The target is an XRE-family helix-turn-helix domain of a DNA-binding transcriptional regulator from Chitinophagaceae.

Target sequence: MTIMESSRYIVELINFGNNVRTKRTALGMTQDDLSFHTNIERSEISRIENGKRNIEFETIVRLAEALGTSTSELFLPEKDENSLI

Starting antibody Fv: VH: DVQLQESGPSLVKPSQTLSLTCSVTGDSITRQYWSWIRKFPGNRLEYMGYVTTDGSARYNPSLKSRISITRDTSKNQYYLDLNSVTTEDTATYYCANFMLSYWGQGTLVTVSA VL: DIVLTQSPATLSVTPGNSVSLSCRASQSVNKALHWYQQKSHESPRLLIKYVSRLESGIPSRFSGSGSGTDFTLSINSVETEDFGMYFCQQNFASPFTFGGGTKLEIK

Structure prediction before any mutation:
Amino acid sequence: MTIMESSRYIVELINFGNNVRTKRTALGMTQDDLSFHTNIERSEISRIENGKRNIEFETIVRLAEALGTSTSELFLPEKDENSLI
Amino acid sequence: DVQLQESGPSLVKPSQTLSLTCSVTGDSITRQYWSWIRKFPGNRLEYMGYVTTDGSARYNPSLKSRISITRDTSKNQYYLDLNSVTTEDTATYYCANFMLSYWGQGTLVTVSA
Amino acid sequence: DIVLTQSPATLSVTPGNSVSLSCRASQSVNKALHWYQQKSHESPRLLIKYVSRLESGIPSRFSGSGSGTDFTLSINSVETEDFGMYFCQQNFASPFTFGGGTKLEIK
């Protein structure tokens, strides 16, 4: 039973979705705004942000462009504000 | 209910630095990106630049590194500094959020000897 | 830089008539094209975002259309409060840019 690979996939989807949400809200964009900017359906934006959607590479690029960031930044681990002493 | 208000001098002499403050109420400036825009006589609008949630800034290349946008999170204010001004920098200056859906009242700055 | 060209520069209209204002982009901005109104002694006011989405509180006589490089703001039955400057703005590519504006004035 190899549920560990499933686990890693889910963790990466959640991390990516959180980074998209963080960048979008920092720009002051609603999910509708991002949907119109990217031509991705709003319901898909919501699923992506909640880590519920397998993401094609083209979609990753469109999101990075709309959010004014790089694809690599959307995969960085989400920063913990309590992580430094 | 986000509100923005510009403040600073209305008259600046050529070659000096134009310095403006935007005071933000109704939200923390650390949560969003914030912009400066100016409107010249003759109704031309120019997007000048913005400050990000981490305090870094991005600028319109047309300003030739004369511009600096900074912030003070403890005062919930962000700032515009424009160096080496000429009479061509006479304009009404606005602060706004990044998406340009909230604008300050604008402040006219005249550059004159 | 993406240049937005607005026409006409000035548009004279009798209240009650309808008008259309043009904004043309030097390259595609997809749907990242927004419309602002500025009346004398006021700050710019967002009317329409993403080509056709009316901002909350904007009268339904305002509408927008287009895509890519060719965009139109329409005002059905112009009211006296509508006179002023109208600007298009793109946030598709840096640096973000505004059109040169159309002045809507009473005939």

All structures and binding effects here are computed estimates, and only experiments could confirm them.

## Variant 1: H:Phe98Ala, L:Tyr50Pro, L:Arg53Ile

With H:Phe98Ala, L:Tyr50Pro and L:Arg53Ile together, predicted binding was weaker than for the starting design, which remained the baseline. (H: and L: mark the antibody's heavy and light chains, each numbered sequentially; unprefixed residues are the target's.)

In CDR-L2, L:Tyr50 had packed against Asp33, Phe36 and His37 and hydrogen-bonded to His37. L:Arg53 had lain against Asp32 and Phe36, with salt bridges to Asp32 and Asp33. Neither replacement kept a steady contact. The antibody bound in a different pose, with H:Ala98 of CDR-H3 against Phe36, whereas H:Phe98 had met Leu27. Removing a ring and a positive charge from an aromatic, acidic patch plausibly hurt, but no single edit could be blamed.

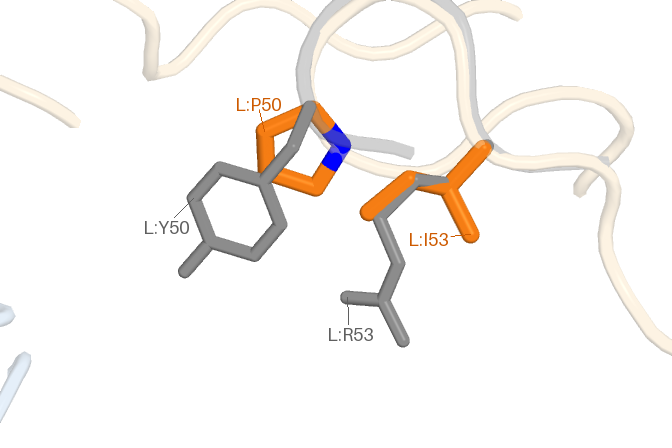
L:Tyr50Pro and L:Arg53Ile with the old binder laid onto the new pose, old side chains gray and new ones orange; target residues, blue in these close-ups, are too distant to be drawn here. Throughout, dashed lines are the polar contacts of just the one model drawn; the text follows the consensus of the predictions, so the two can differ.

## Variant 2: H:Phe98Tyr, L:Lys31Arg, L:Ser94Leu

The combination of H:Phe98Tyr, L:Lys31Arg and L:Ser94Leu was predicted to bind better, and all three edits entered the baseline.

H:Tyr98 kept the packing on Leu27. In CDR-L1, L:Lys31 had only grazed Phe36 and Asn39, while L:Arg31 packed against Phe36. Position L:94 in CDR-L3 had no steady target contact as either residue. Arginine's flat guanidinium group suits an aromatic face, making it a plausible source of the gain, though the edits were never separated.

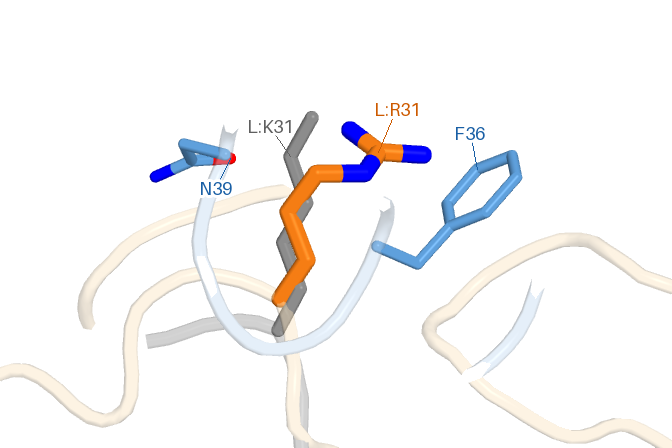
L:Lys31Arg with target residues Phe36 and Asn39.

## Variant 3: L:Ala32Ser

The predicted effect of L:Ala32Ser was negative, so the baseline kept alanine.

This CDR-L1 alanine had only brushed His37, and serine formed a hydrogen bond to it. A new hydrogen bond need not be a net gain, because both partners must give up water to make it. That cost may have mattered here, but the contacts alone did not explain the loss.

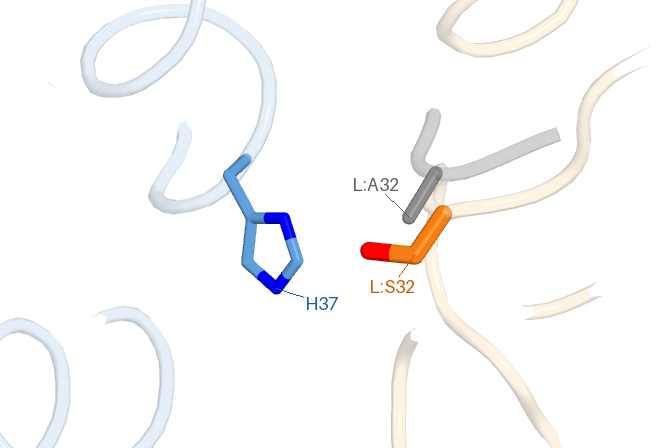
L:Ala32Ser with target residue His37.

## Variant 4: L:Arg53Leu

L:Arg53Leu was expected to reduce affinity sharply and was not kept.

In the baseline, the arginine packed on Asp32 and Phe36 and formed a salt bridge with Asp33. With leucine, the complex could not be modelled reliably, so there were no new contacts to read. Leucine offers hydrophobic surface but cannot pair with a carboxylate, which suggested that this acidic stretch of the target favored a long, positively charged partner.

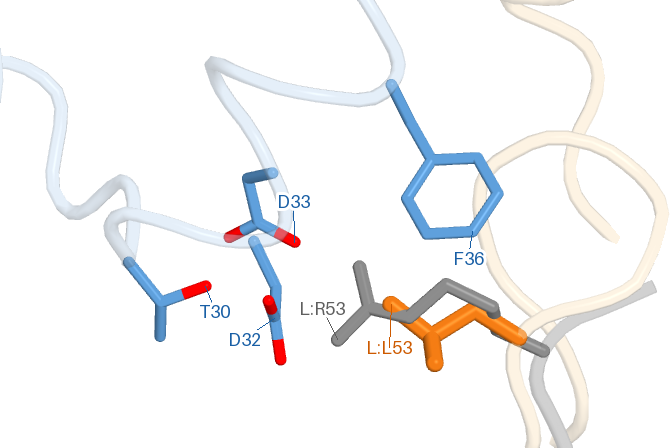
L:Arg53Leu with target residues Thr30, Asp32, Asp33 and Phe36.

## Variant 5: L:Ala32Asn, L:Tyr50Trp, L:Arg53Phe

Predicted binding was far weaker with L:Ala32Asn, L:Tyr50Trp and L:Arg53Phe, and the baseline stood.

No dependable pose emerged. The edits enlarged the small residue beside His37, replaced the tyrosine that hydrogen-bonded to His37 with a bulkier ring, and removed the arginine paired with Asp33. Crowding or the lost charge could each have contributed. Adding aromatic surface near Phe36 was apparently not enough to compensate.

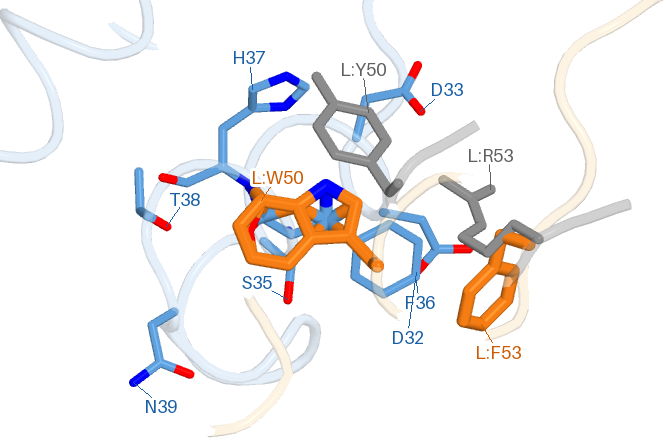
L:Tyr50Trp and L:Arg53Phe with target residues Asp32, Asp33 and Ser35 through Asn39.

## Variant 6: L:Tyr50Phe

L:Tyr50Phe alone had a strongly negative predicted effect and was dropped.

The antibody could no longer be placed on the target with confidence. Phenylalanine retains the ring that had packed on Asp33, Phe36 and His37, and lacks only the hydroxyl. That pointed to the hydroxyl, probably through its hydrogen bond to His37, as an important part of this anchor.

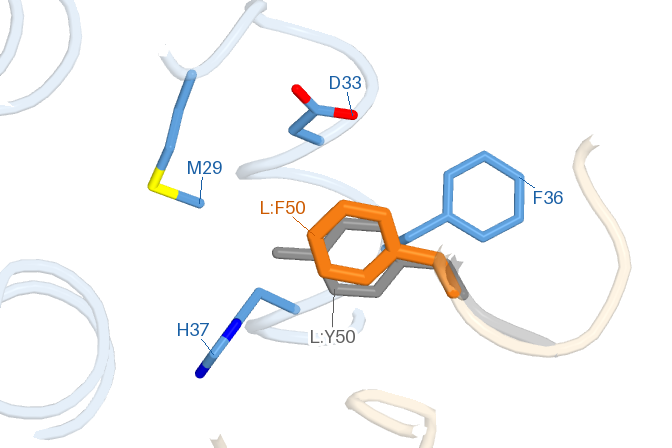
L:Tyr50Phe, laid onto the earlier design's pose, with target residues Met29, Asp33, Phe36 and His37.

## Variant 7: H:Tyr33Trp

The H:Tyr33Trp variant was predicted to bind worse, so tyrosine stayed in the baseline.

In CDR-H1, H:Tyr33 had packed on Ala26 and Leu27 and made a backbone-to-backbone hydrogen bond with Ala26. The pose shifted with tryptophan, which packed on the loop residues Gly68 and Thr69 and hydrogen-bonded to the Gly68 backbone. L:Asn30 gained packing on Phe36 and hydrogen bonds to that residue's backbone and to Asn39.

Meanwhile, H:Thr53 left Ala26, L:Arg53 left Phe36, and the framework residue L:Lys49 lost its salt bridge with Asp33. The larger ring seemed to force an unfavorable trade across both chains.

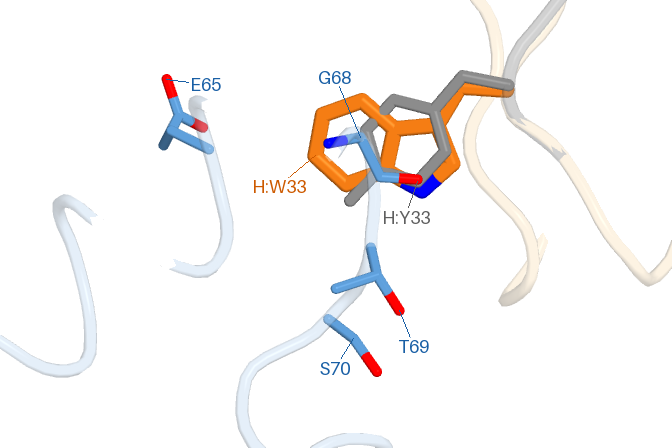
H:Tyr33Trp, with the old binder laid onto the new pose, and target residues Glu65, Gly68, Thr69 and Ser70.

## Variant 8: H:Arg31Leu

H:Arg31Leu was expected to hurt binding and was not carried forward.

Arginine and leucine alike made only glancing contact with Thr25 and Ala26 from this CDR-H1 position, so the contacts offered no explanation. One possibility was that the edge of the interface suited a charged, well-solvated residue better than a hydrophobic one with little to pack against.

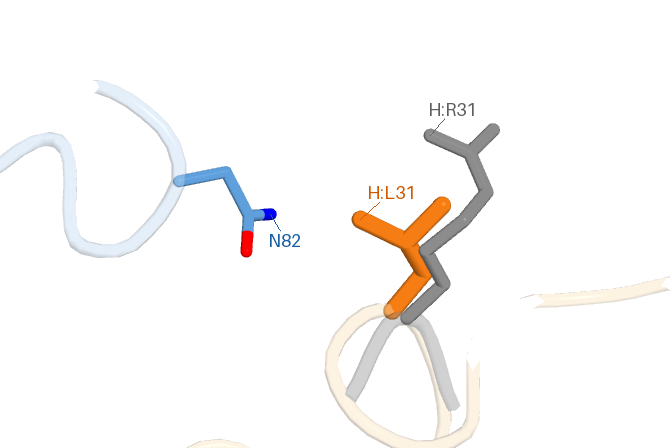
H:Arg31Leu with target residue Asn82.

## Variant 9: L:Tyr50Asn

With L:Tyr50Asn, the design was predicted to bind much worse, and the baseline was unchanged.

The modelled binding mode was unreliable. Asparagine can form hydrogen bonds, but it is shorter than tyrosine and has no ring to lay against Phe36 and His37. Taken with L:Tyr50Phe, this suggested that the site needed both the ring and the polar group at its tip.

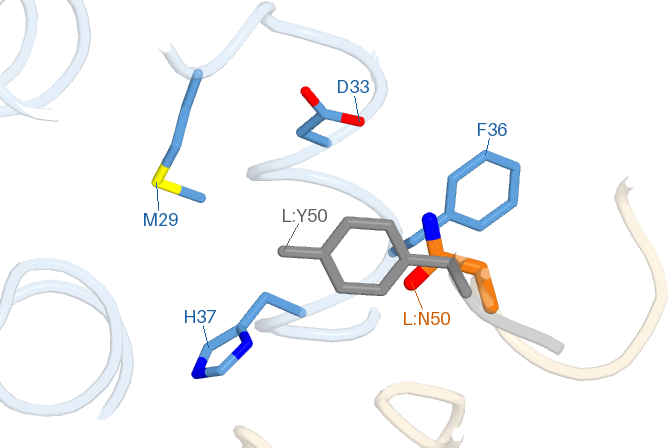
L:Tyr50Asn with target residues Met29, Asp33, Phe36 and His37.

## Variant 10: H:Gln32Arg, H:Tyr98Arg, L:Lys49Tyr

Together, H:Gln32Arg, H:Tyr98Arg and L:Lys49Tyr were expected to reduce affinity greatly, and none was kept.

H:Gln32 had lightly touched Thr25, Ala26 and Gly28, H:Tyr98 had packed on Leu27, and L:Lys49 had paired with Asp33. The variant yielded no trustworthy pose. It put positive charges by an uncharged, largely nonpolar patch while taking one away from an aspartate. Either mismatch could have mattered.

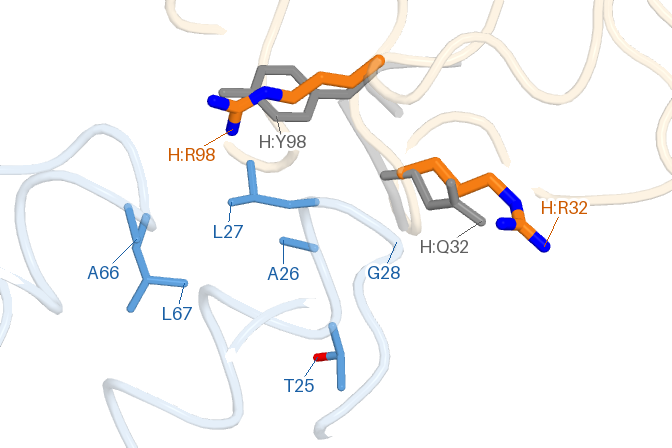
H:Tyr98Arg and H:Gln32Arg, laid onto the earlier design's pose, with target residues Thr25 through Gly28, Ala66 and Leu67.

## Variant 11: H:Arg31Phe, L:Lys49Arg, L:Tyr50Ile

For H:Arg31Phe, L:Lys49Arg and L:Tyr50Ile, the predicted effect was strongly negative, leaving the baseline in place.

The position of the antibody was again uncertain. L:Lys49Arg preserved the charge that had paired with Asp33, and H:Arg31Phe changed a residue that barely reached Thr25 and Ala26. Isoleucine removed both the ring and the hydroxyl of L:Tyr50. The earlier single edits made that the likeliest cause, although this variant did not isolate it.

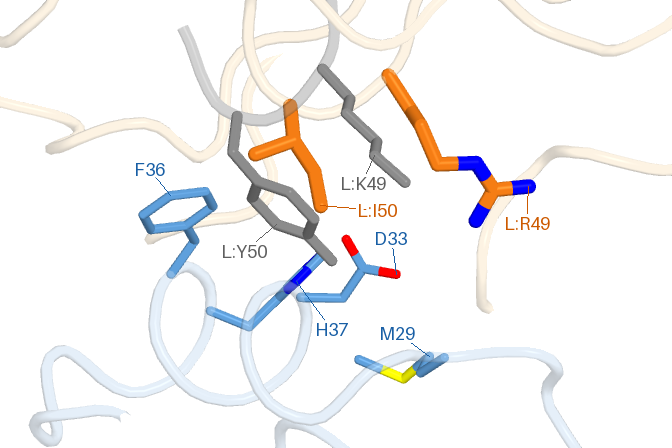
L:Tyr50Ile and L:Lys49Arg with target residues Met29, Asp33, Phe36 and His37.

## Variant 12: H:Tyr50Ile

Predicted binding was weaker after H:Tyr50Ile, which was set aside.

This heavy-chain tyrosine, in CDR-H2, had just reached Gly68, while isoleucine made no lasting contact with the target. Glycine leaves its backbone accessible to a flat ring, and a shorter, branched side chain may have been unable to cover it. So light a contact was only a partial explanation.

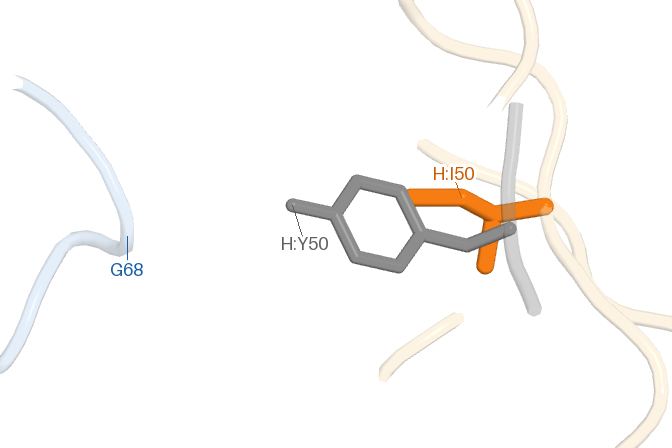
H:Tyr50Ile with target residue Gly68.

## Variant 13: H:Gln32Tyr

H:Gln32Tyr was expected to enhance affinity, and this variant became the baseline.

Glutamine in CDR-H1 had only skimmed Thr25, Ala26 and Gly28, whereas tyrosine packed against Ala26 and Gly28. These small residues, where a target helix ends, leave a shallow surface that a broad ring could probably cover better than a flexible polar side chain.

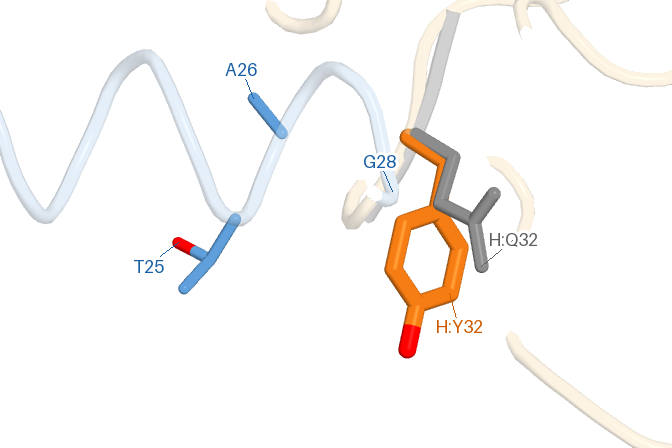
H:Gln32Tyr with target residues Thr25, Ala26 and Gly28.

## Variant 14: L:Arg31Phe

The design carrying L:Arg31Phe was predicted to bind far worse, so arginine was retained.

In the current baseline, L:Arg31 both packed on Phe36 and hydrogen-bonded to Asn39. Phenylalanine gave no credible model of the complex. Pairing two aromatic rings can look attractive, but phenylalanine lacks arginine's reach, charge and hydrogen-bond donors, which probably suited this partly polar site.

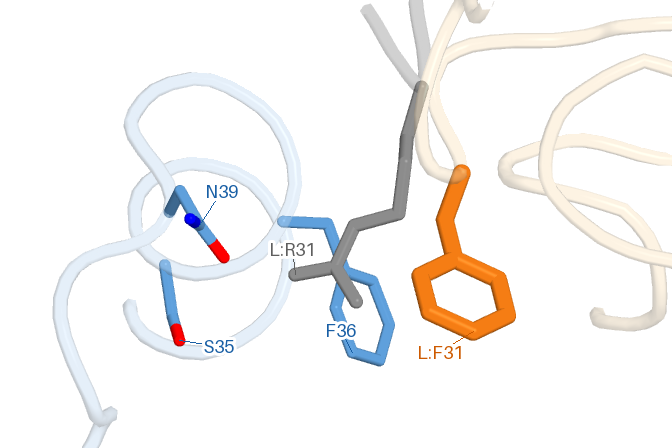
L:Arg31Phe with target residues Ser35, Phe36 and Asn39.

## Variant 15: H:Tyr33Pro

The predicted effect of H:Tyr33Pro was positive, and the edit joined the baseline.

Tyrosine's packing on Ala26 and Leu27 and its backbone hydrogen bond to Ala26 gave way to proline packing on Gly68. As the pose shifted, H:Tyr32 gained packing on Leu27, H:Tyr50 settled against Gly68, and H:Thr53 hydrogen-bonded to Lys23. H:Met99 lost Gly28, L:Arg53 lost Phe36, and the salt bridge from L:Lys49 to Asp33 disappeared.

Tryptophan had also moved this position toward Gly68 and given up the same light-chain contacts, yet predicted binding fell. The difference may have been that compact, rigid proline left room for the neighboring tyrosines to pack.

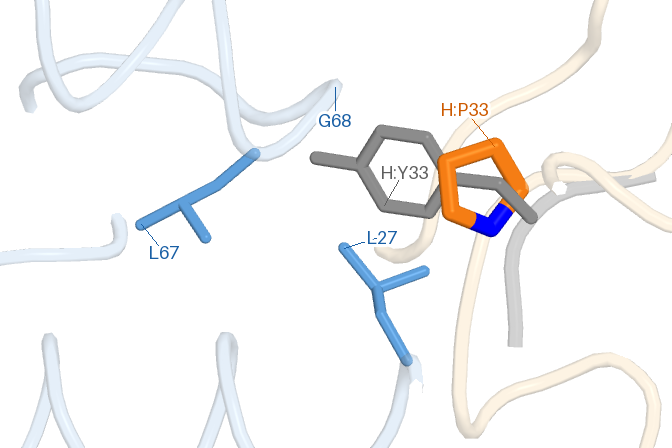
H:Tyr33Pro, with the old binder laid onto the new pose, and target residues Leu27, Leu67 and Gly68.

## The best design and what the target wants

Variant 15 was the best overall, with a confidently modelled interface and much stronger predicted binding than the start. It carried H:Gln32Tyr, H:Tyr33Pro, H:Phe98Tyr, L:Lys31Arg and L:Ser94Leu.

Final sequence: VH: DVQLQESGPSLVKPSQTLSLTCSVTGDSITRYPWSWIRKFPGNRLEYMGYVTTDGSARYNPSLKSRISITRDTSKNQYYLDLNSVTTEDTATYYCANYMLSYWGQGTLVTVSA VL: DIVLTQSPATLSVTPGNSVSLSCRASQSVNRALHWYQQKSHESPRLLIKYVSRLESGIPSRFSGSGSGTDFTLSINSVETEDFGMYFCQQNFALPFTFGGGTKLEIK

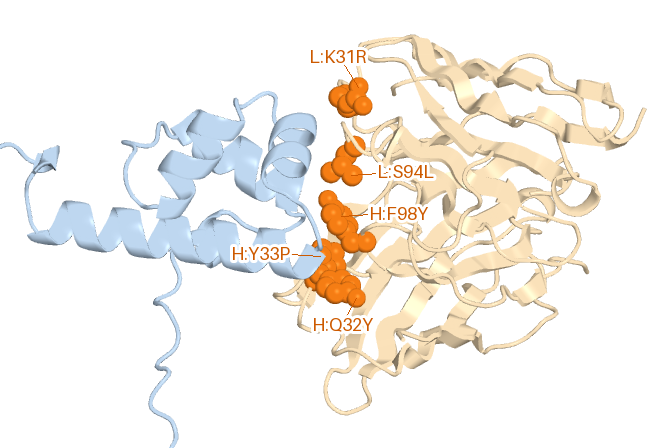
The whole final complex, with the target pale blue, the binder pale orange and side chains that differ from the start as orange spheres.

Around Asp33, Phe36 and His37, the predictions favored a precise mix of aromatic and polar chemistry. L:Tyr50 appeared to need both its ring and its hydroxyl, L:Arg53 supplied a positive charge for Asp33, and L:Arg31 lay against Phe36. Alanine was preferred to serine at L:32. L:Asn30, L:Asn91 and L:Phe92 added contacts along Phe36, His37 and Asn39, but were never varied.

On the heavy-chain side, the predictions favored rings and nonpolar packing over Ala26, Leu27, Met29 and Gly68, provided by H:Tyr32, H:Tyr50, H:Tyr98 and H:Met99, with compact proline at H:33. CDR-H2 supplied an untested polar rim. H:Thr52 hydrogen-bonded to the Gly68 backbone, H:Thr53 to Lys23 and Glu73, and H:Asp54 to Ser70, despite sitting near the like charge of Glu73. H:Arg58 formed a salt bridge with Glu65.

The predictions argued most strongly against replacing L:Tyr50, even with phenylalanine, and against trading L:Arg31 or L:Arg53 for a hydrophobic residue. They also disfavored tryptophan at H:33, isoleucine at H:50 and leucine at the peripheral H:31.